The starting design was a 79-residue minibinder against an archaeal mRNA interferase toxin of the RelE/StbE family, part of a type II toxin-antitoxin system.

Target sequence: MQYKFEIKPKLEKKLKKIKNKDYAMFKAVRDKVGAIIKNPYHYNPLRYDLKGLRRVHIGKSHVLVFEIDEPLKTIRFLDLGHHDEIYGKRRSGF

Starting design: MILFELRYGDVRIDLILEDGKIKVAVRGSISPETLRFLINFALFVQMFIETENLREEEGMSDEEAESVVDALYSHVEFQ

Folding the sequences together gives this model.
Amino acid sequence: MQYKFEIKPKLEKKLKKIKNKDYAMFKAVRDKVGAIIKNPYHYNPLRYDLKGLRRVHIGKSHVLVFEIDEPLKTIRFLDLGHHDEIYGKRRSGF
Amino acid sequence: MILFELRYGDVRIDLILEDGKIKVAVRGSISPETLRFLINFALFVQMFIETENLREEEGMSDEEAESVVDALYSHVEFQ
Repeated sequence: MQYKFEIKPKLEKKLKKIKNKDYAMFKAVRDKVGAIIKNPYHYNPLRYDLKGLRRVHIGKSHVLVFEIDEPLKTIRFLDLGHHDEIYGKRRSGF
Repeated sequence: MILFELRYGDVRIDLILEDGKIKVAVRGSISPETLRFLINFALFVQMFIETENLREEEGMSDEEAESVVDALYSHVEFQ
């Protein structure tokens, strides 16, 4: 029994760029997407989120953001970003 | 048999195994270039999942599991 998955256009555009610039990172993200689909609850939220938003590190520098839509049996992959970009924006929003 | 369902914005892409062939069904509007990217991405994700399942369920080495999955998808054209 496999989850369906969704890729947001924002993420697709970033994946295309990374595929051209850093294929090793692109492959790492693709493999992690597969691992997440196999066992999505293995990846705990980095912090509390009522919507079940989850983040997973890829290498030292990047973070993949996804959520689980259990009613639809869908893993929704939302965004990929550099660690400073993802966490820096949240701190500045205080 | 549906191998996977993928959503991209308002577009739905189904990869279907039927009569030994892989079919793609698309609902919505999407550029050919983006469609090709997403199909290739999702096929490799599916192959990864199947390889990991064989490793876990059958006790195969990574190399053996990859070889079995590669053979199963040998008739599929990748870009």

Nothing here was measured: every structure and outcome is a computed prediction.

The binder's first strand paired with a target strand, forming backbone hydrogen bonds from binder Glu5 and Arg7 to target Phe5 and Ile7. Its first helix lay across the target's helices, setting binder Phe37 and Phe41 against target Leu15 and Phe26. Toward either end of that helix, binder Glu33 and Glu56 formed salt bridges with target Lys16 and Lys38, respectively.

Each candidate was made by mutating the best binder so far, called the template, and was compared with it.

## Candidate 1: Phe41→Gly, Val45→Ile, Ile49→Gln

The variant with Phe41→Gly, Val45→Ile and Ile49→Gln was predicted to bind far worse. In the template's first helix, Phe41 had touched target Ile7, Leu15, Phe26, Arg30 and Val33, Val45 had met target Val33, and Ile49 had covered target Gly34, Ile37 and Lys38. The candidate could not be placed reliably, so its contacts are unknown. Glycine probably left a hydrophobic gap, though the other mutations may have contributed.

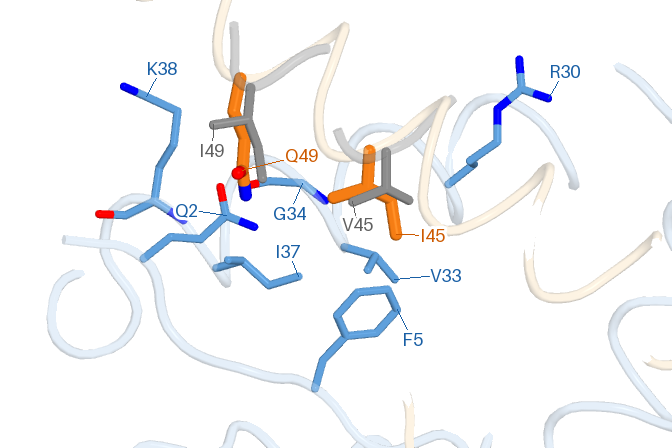
Ile49→Gln and Val45→Ile laid onto the template's pose near target Val33, Gly34 and Ile37, with old side chains gray, new ones orange and target residues blue. In every panel, a dashed line is a polar contact in that particular model; the description keeps to bonds found in a majority of the models.

## Candidate 2: Gly9→Glu, Phe44→Glu

For Gly9→Glu with Phe44→Glu, the computed call was better binding. Loop residue Gly9 had only grazed the target, whereas glutamate rested against target Pro9. On the helix, Glu44 kept phenylalanine's contact with target Arg30 and added a salt bridge to it. That charge pairing plausibly helped, although neither mutation was tested alone. Both were carried into the new template.

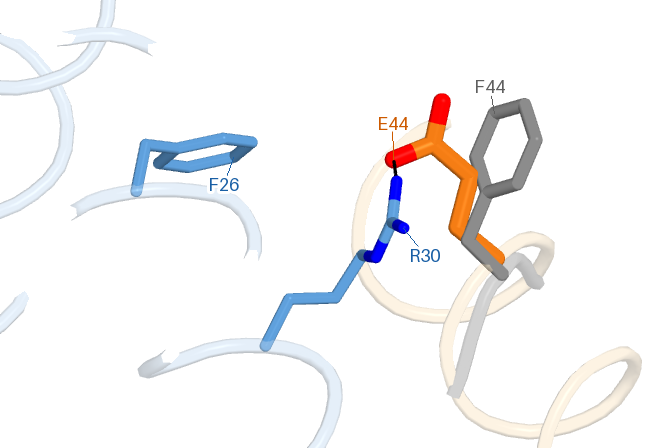
Phe44→Glu beside target Phe26 and Arg30.

## Candidate 3: Arg7→Glu, Phe41→Tyr, Ile49→Lys

With Arg7→Glu, Phe41→Tyr and Ile49→Lys, predicted affinity was severely compromised. On the binder's strand, Glu7 gained a salt bridge to target Lys4 but sat near the like-charged target Glu6. On its helix, Tyr41 lost target Val33 and Lys49 lost target Lys38. The pose shifted, and binder Glu33 lost its salt bridge. A hydroxyl and a charge may have been poorly accommodated on this largely nonpolar surface.

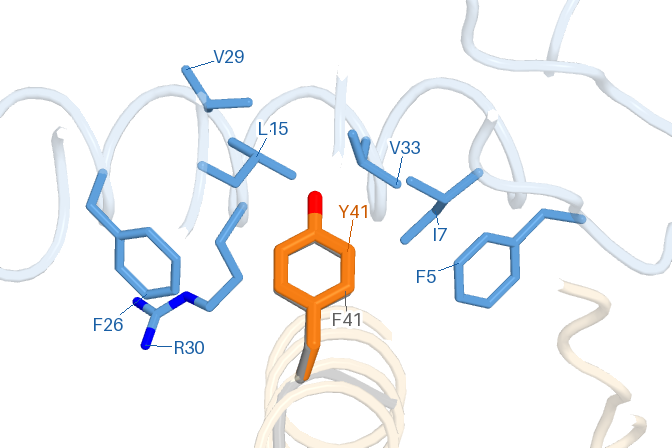
Phe41→Tyr among target Phe5, Ile7, Leu15, Phe26, Arg30 and Val33.

## Candidate 4: Phe37→Asp, Phe48→Asp, Ile49→Leu

The changes were Phe37→Asp, Phe48→Asp and Ile49→Leu, and the modelled hold on the target was far looser. Both helix rings gave up broad packing. Binder Asp37 ended up near target Glu12, and Asp48 near target Asp31, although it also paired with target Arg30. Binder Leu49 no longer reached target Lys38. Lost packing and repulsion between acids probably outweighed the new salt bridge.

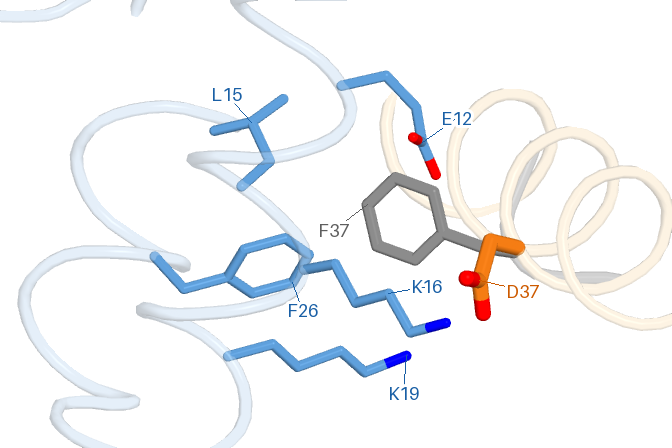
Phe37→Asp with target Glu12, Leu15, Lys16, Lys19 and Phe26.

## Candidate 5: Tyr8→Arg, Val45→Glu, Asn53→Gln

The variant carrying Tyr8→Arg, Val45→Glu and Asn53→Gln was expected to bind much worse. Binder Arg8 replaced a hydrogen bond to target Glu12 with a salt bridge, while Gln53 lost the hydrogen bond to target Lys38. Binder Glu45 bonded to the backbone of target Gly34 but brought a charge against target Phe5 and Val33. Burying that charge may have been costly, and the strand pairing also lost the bond from binder Arg7 to target Phe5.

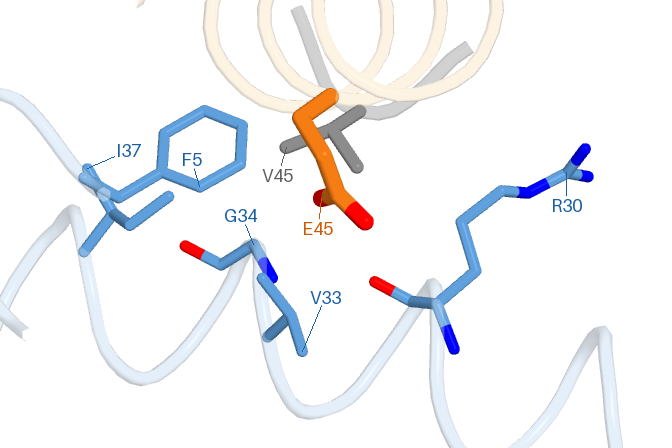
Val45→Glu near target Phe5, Arg30, Val33 and Gly34.

## Candidate 6: Leu3→Phe

For Leu3→Phe, the prediction was better binding. Leucine, early in the binder's first strand, had scarcely reached target Gln2, whereas Phe3 made a backbone hydrogen bond to it. Binder Leu6 gained contact with target Glu6, while binder Phe41 lost target Phe5. Because the new bond did not involve the ring, the benefit may have come from how the strand settled. The template took on Phe3.

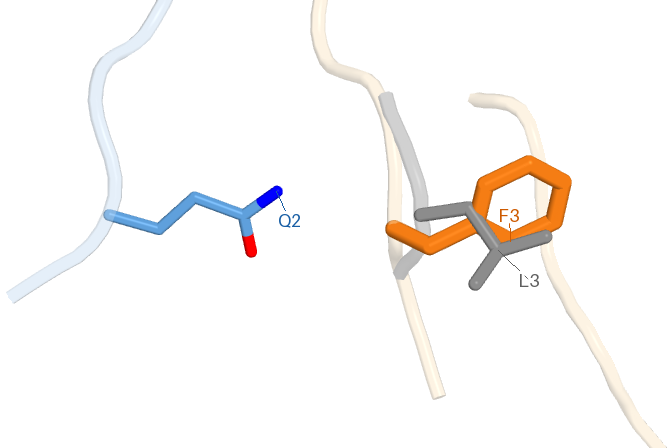
Leu3→Phe next to target Gln2.

## Candidate 7: Phe4→Gln, Ala42→Val, Asp62→Gln

With Phe4→Gln, Ala42→Val and Asp62→Gln, predicted affinity improved. On the strand, Gln4 kept contact with target Phe5 but gave up target Ile37. On the helix, Val42 reached target Phe5, where alanine had made no lasting contact. Binder Phe41 and Val45 also met that ring, and binder Gln46 bonded to target Gln2. Position 62, in the second helix, stayed off the interface. Fuller enclosure of the target's ring is a plausible explanation, though no mutation was isolated. All three entered the template.

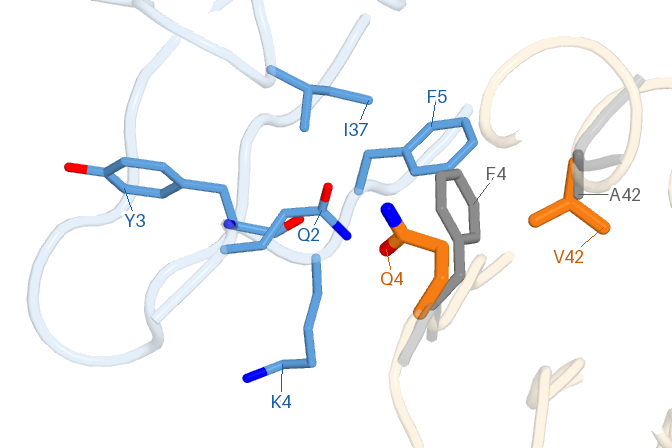
Phe4→Gln and Ala42→Val around target Phe5, with target Gln2 and Ile37 nearby.

## Candidate 8: Glu9→Tyr, Asn53→Asp

The changes were Glu9→Tyr and Asn53→Asp, and the computed hold was neither tighter nor looser. Tyrosine in the loop leaned on target Pro9 as glutamate had. On the helix, Asp53 turned a hydrogen bond with target Lys38 into a salt bridge, perhaps adding little because binder Glu56 already paired with that lysine. The template was retained.

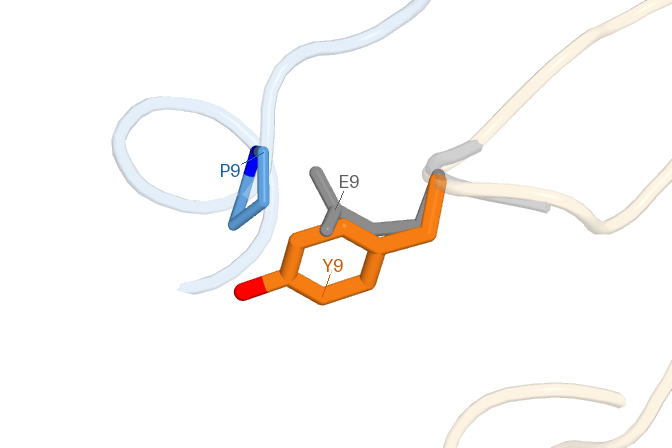
Glu9→Tyr beside target Pro9.

## Candidate 9: Gln4→Asn, Glu58→Leu

With Gln4→Asn and Glu58→Leu, modelled affinity was badly compromised. The shorter Asn4 left target Phe5 and hydrogen-bonded to target Gln2. Binder Phe3 traded its backbone bond for contact with target Phe5 and Ile37, and binder Phe41 lost target Phe5. This rearrangement may explain the drop. Position 58 made no steady contact in either form, but an effect on the binder's own helix cannot be excluded.

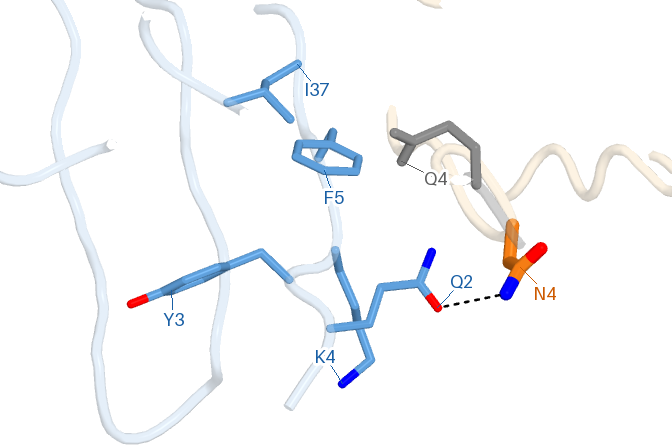
Gln4→Asn with target Gln2, Phe5 and Ile37.

## Candidate 10: Gln4→Tyr, Glu5→Asp

The variant pairing Gln4→Tyr with Glu5→Asp was predicted to bind worse. Both strand positions kept their contacts, but binder Arg7 now sat close to the like-charged target Lys4. Binder Leu6, Phe37 and Phe41 lost target Glu6, Lys19 and Phe5, respectively, while binder Leu38 gained target Ile7. The cost therefore seems to have been indirect.

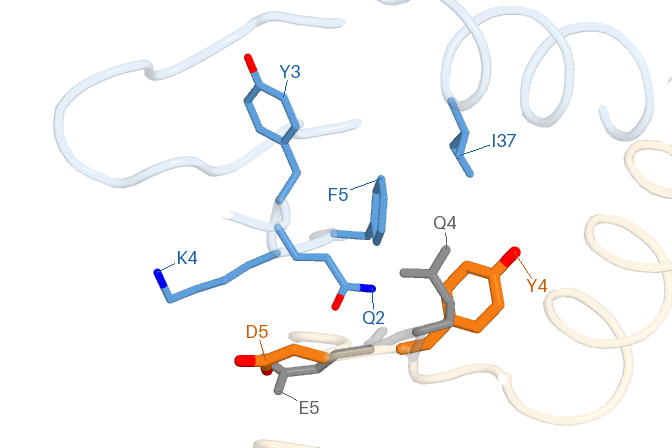
Gln4→Tyr and Glu5→Asp opposite target Lys4 and Phe5.

## Candidate 11: Glu5→Arg, Phe48→Tyr

For Glu5→Arg with Phe48→Tyr, the computed call was no real difference. Binder Arg5 still touched target Lys4 and bonded to target Phe5 through the backbone, which may be why reversing the charge mattered little. Binder Tyr48 covered target Asp31, Gly34 and Ala35 as phenylalanine had. Neither mutation was kept.

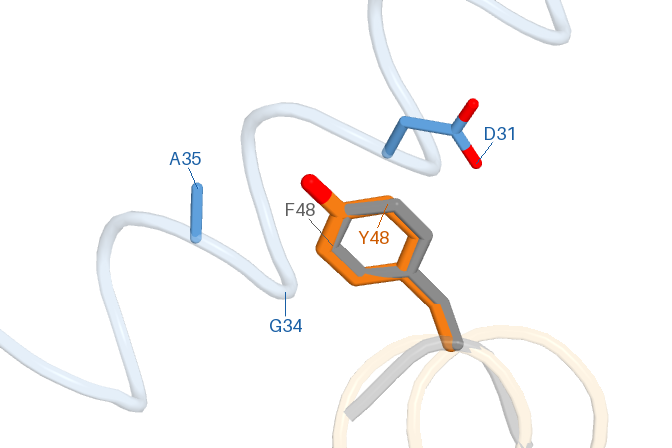
Phe48→Tyr over target Asp31, Gly34 and Ala35.

## Candidate 12: Gln4→Leu

With Gln4→Leu alone, predicted affinity was compromised. Leucine still lay against target Phe5, but target Gln2 lost both its hydrogen bond from binder Gln46 and its contact with binder Ile49. Glutamine at this strand position may have supported a polar arrangement nearby that a purely hydrophobic side chain could not.

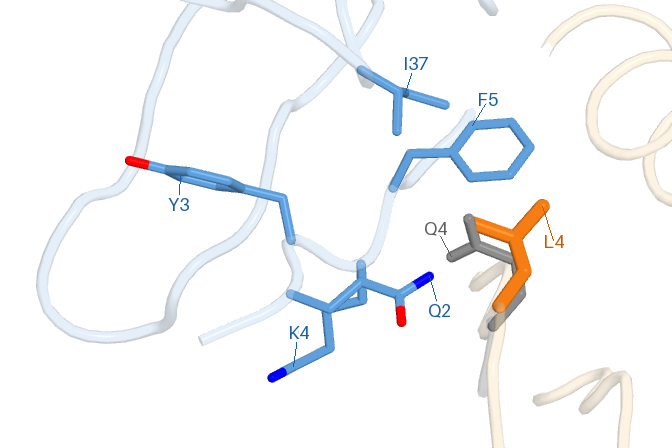
Gln4→Leu near target Gln2 and Phe5.

## Candidate 13: Gln4→Ala, Leu6→Arg, Arg7→Lys

The changes were Gln4→Ala, Leu6→Arg and Arg7→Lys, and the expected hold was far looser. No dependable pose emerged, leaving only the old contacts as clues. Binder Leu6 had nestled against target Phe5, Glu6 and Ile7 in the middle of the strand pairing, where a long, charged arginine probably fitted badly. Trimming Gln4 or replacing Arg7 may have added to the loss.

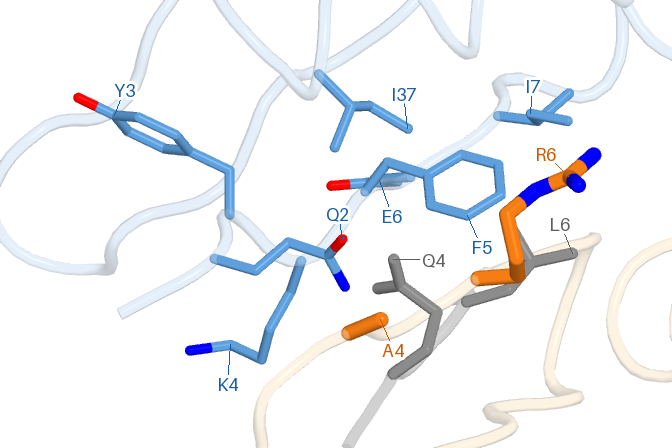
Leu6→Arg and Gln4→Ala laid onto the template's pose beside target Phe5, Glu6 and Ile7.

## Candidate 14: Phe37→Asp, Gln46→Tyr

The variant with Phe37→Asp and Gln46→Tyr was predicted to bind far worse. Binder Phe37 had spanned target Glu12, Leu15, Lys16, Lys19 and Phe26. Aspartate lost that packing and put its charge near target Glu12, while binder Tyr8 and Thr34 lost their hydrogen bonds. Binder Tyr46 kept the bond to target Gln2 and added contact with target Phe5. Asp37, shared with candidate 4, was thus the likelier cause, although it was never tested alone.

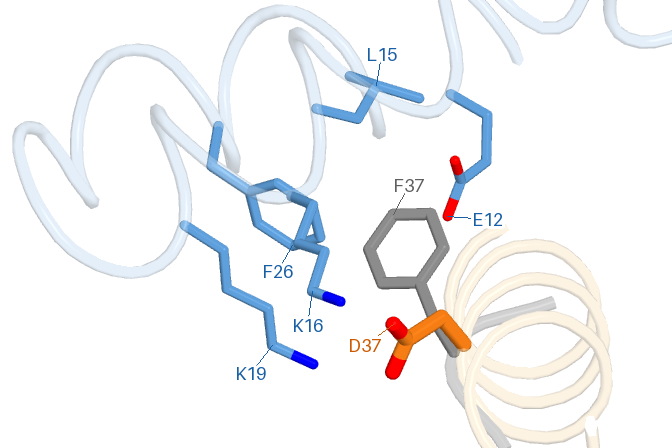
Phe37→Asp facing target Glu12, Leu15, Lys16, Lys19 and Phe26.

## Candidate 15: Arg7→Phe

For Arg7→Phe, the prediction was essentially unchanged binding. Phenylalanine preserved the backbone bonds to target Phe5 and Ile7, still touched target Glu6 and also reached target Lys4. Elsewhere, binder Ile49 lost target Gln2. This strand position appeared to contribute mainly through its backbone, and the template kept arginine.

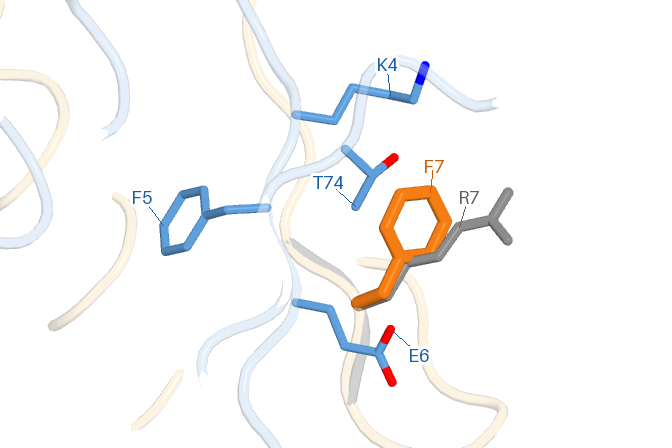
Arg7→Phe alongside target Lys4, Phe5, Glu6 and Thr74.

## Candidate 16: Phe3→Thr, Glu9→Ile

With Phe3→Thr and Glu9→Ile, computed affinity was about unaltered. Binder Thr3 maintained the backbone bond to target Gln2, and Ile9 took over the loop's contact with target Pro9. This suggested that neither the ring at position 3 nor the charge at position 9 was essential. The template stayed as it was.

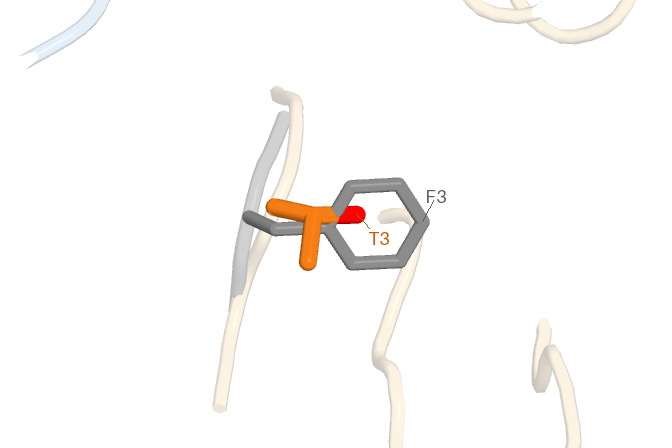
Phe3→Thr, with no target residue near enough to be drawn.

## The best design and what the target favors

Candidate 7 was the best overall, with far better predicted binding than the start. It carried Leu3→Phe, Phe4→Gln, Gly9→Glu, Ala42→Val, Phe44→Glu and Asp62→Gln.

Final design: MIFQELRYEDVRIDLILEDGKIKVAVRGSISPETLRFLINFVLEVQMFIETENLREEEGMSQEEAESVVDALYSHVEFQ

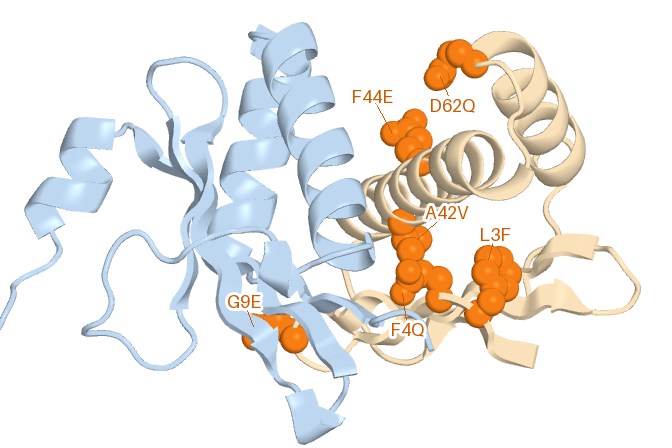
The final complex, with the target pale blue, the binder pale orange and side chains that differ from the start as orange spheres.

The predictions favor a binder that pairs a strand with target Phe5 through Ile7 and covers the adjoining hydrophobic surface with a helix. On the binder, they favor leucine at 6, phenylalanine at 37 and 41, aliphatic side chains at 42, 45 and 49, and an aromatic ring at 48. Around that core, the best design placed acids opposite target Lys16, Arg30 and Lys38. Most of these preferences rest on combined mutations or on contacts alone.

Binder position 4 did best with glutamine, which beat leucine in a direct comparison. Positions 3, 5 and 7 accepted quite different side chains in some candidates that kept their backbone bonds, and position 9 accepted several that reached target Pro9. The predictions argue against removing the central rings, putting charged or polar groups at binder positions 6, 41, 45 and 49, and placing acids beside target Glu12 or Asp31. Where core packing or strand pairing suffered, an extra salt bridge did not rescue predicted binding.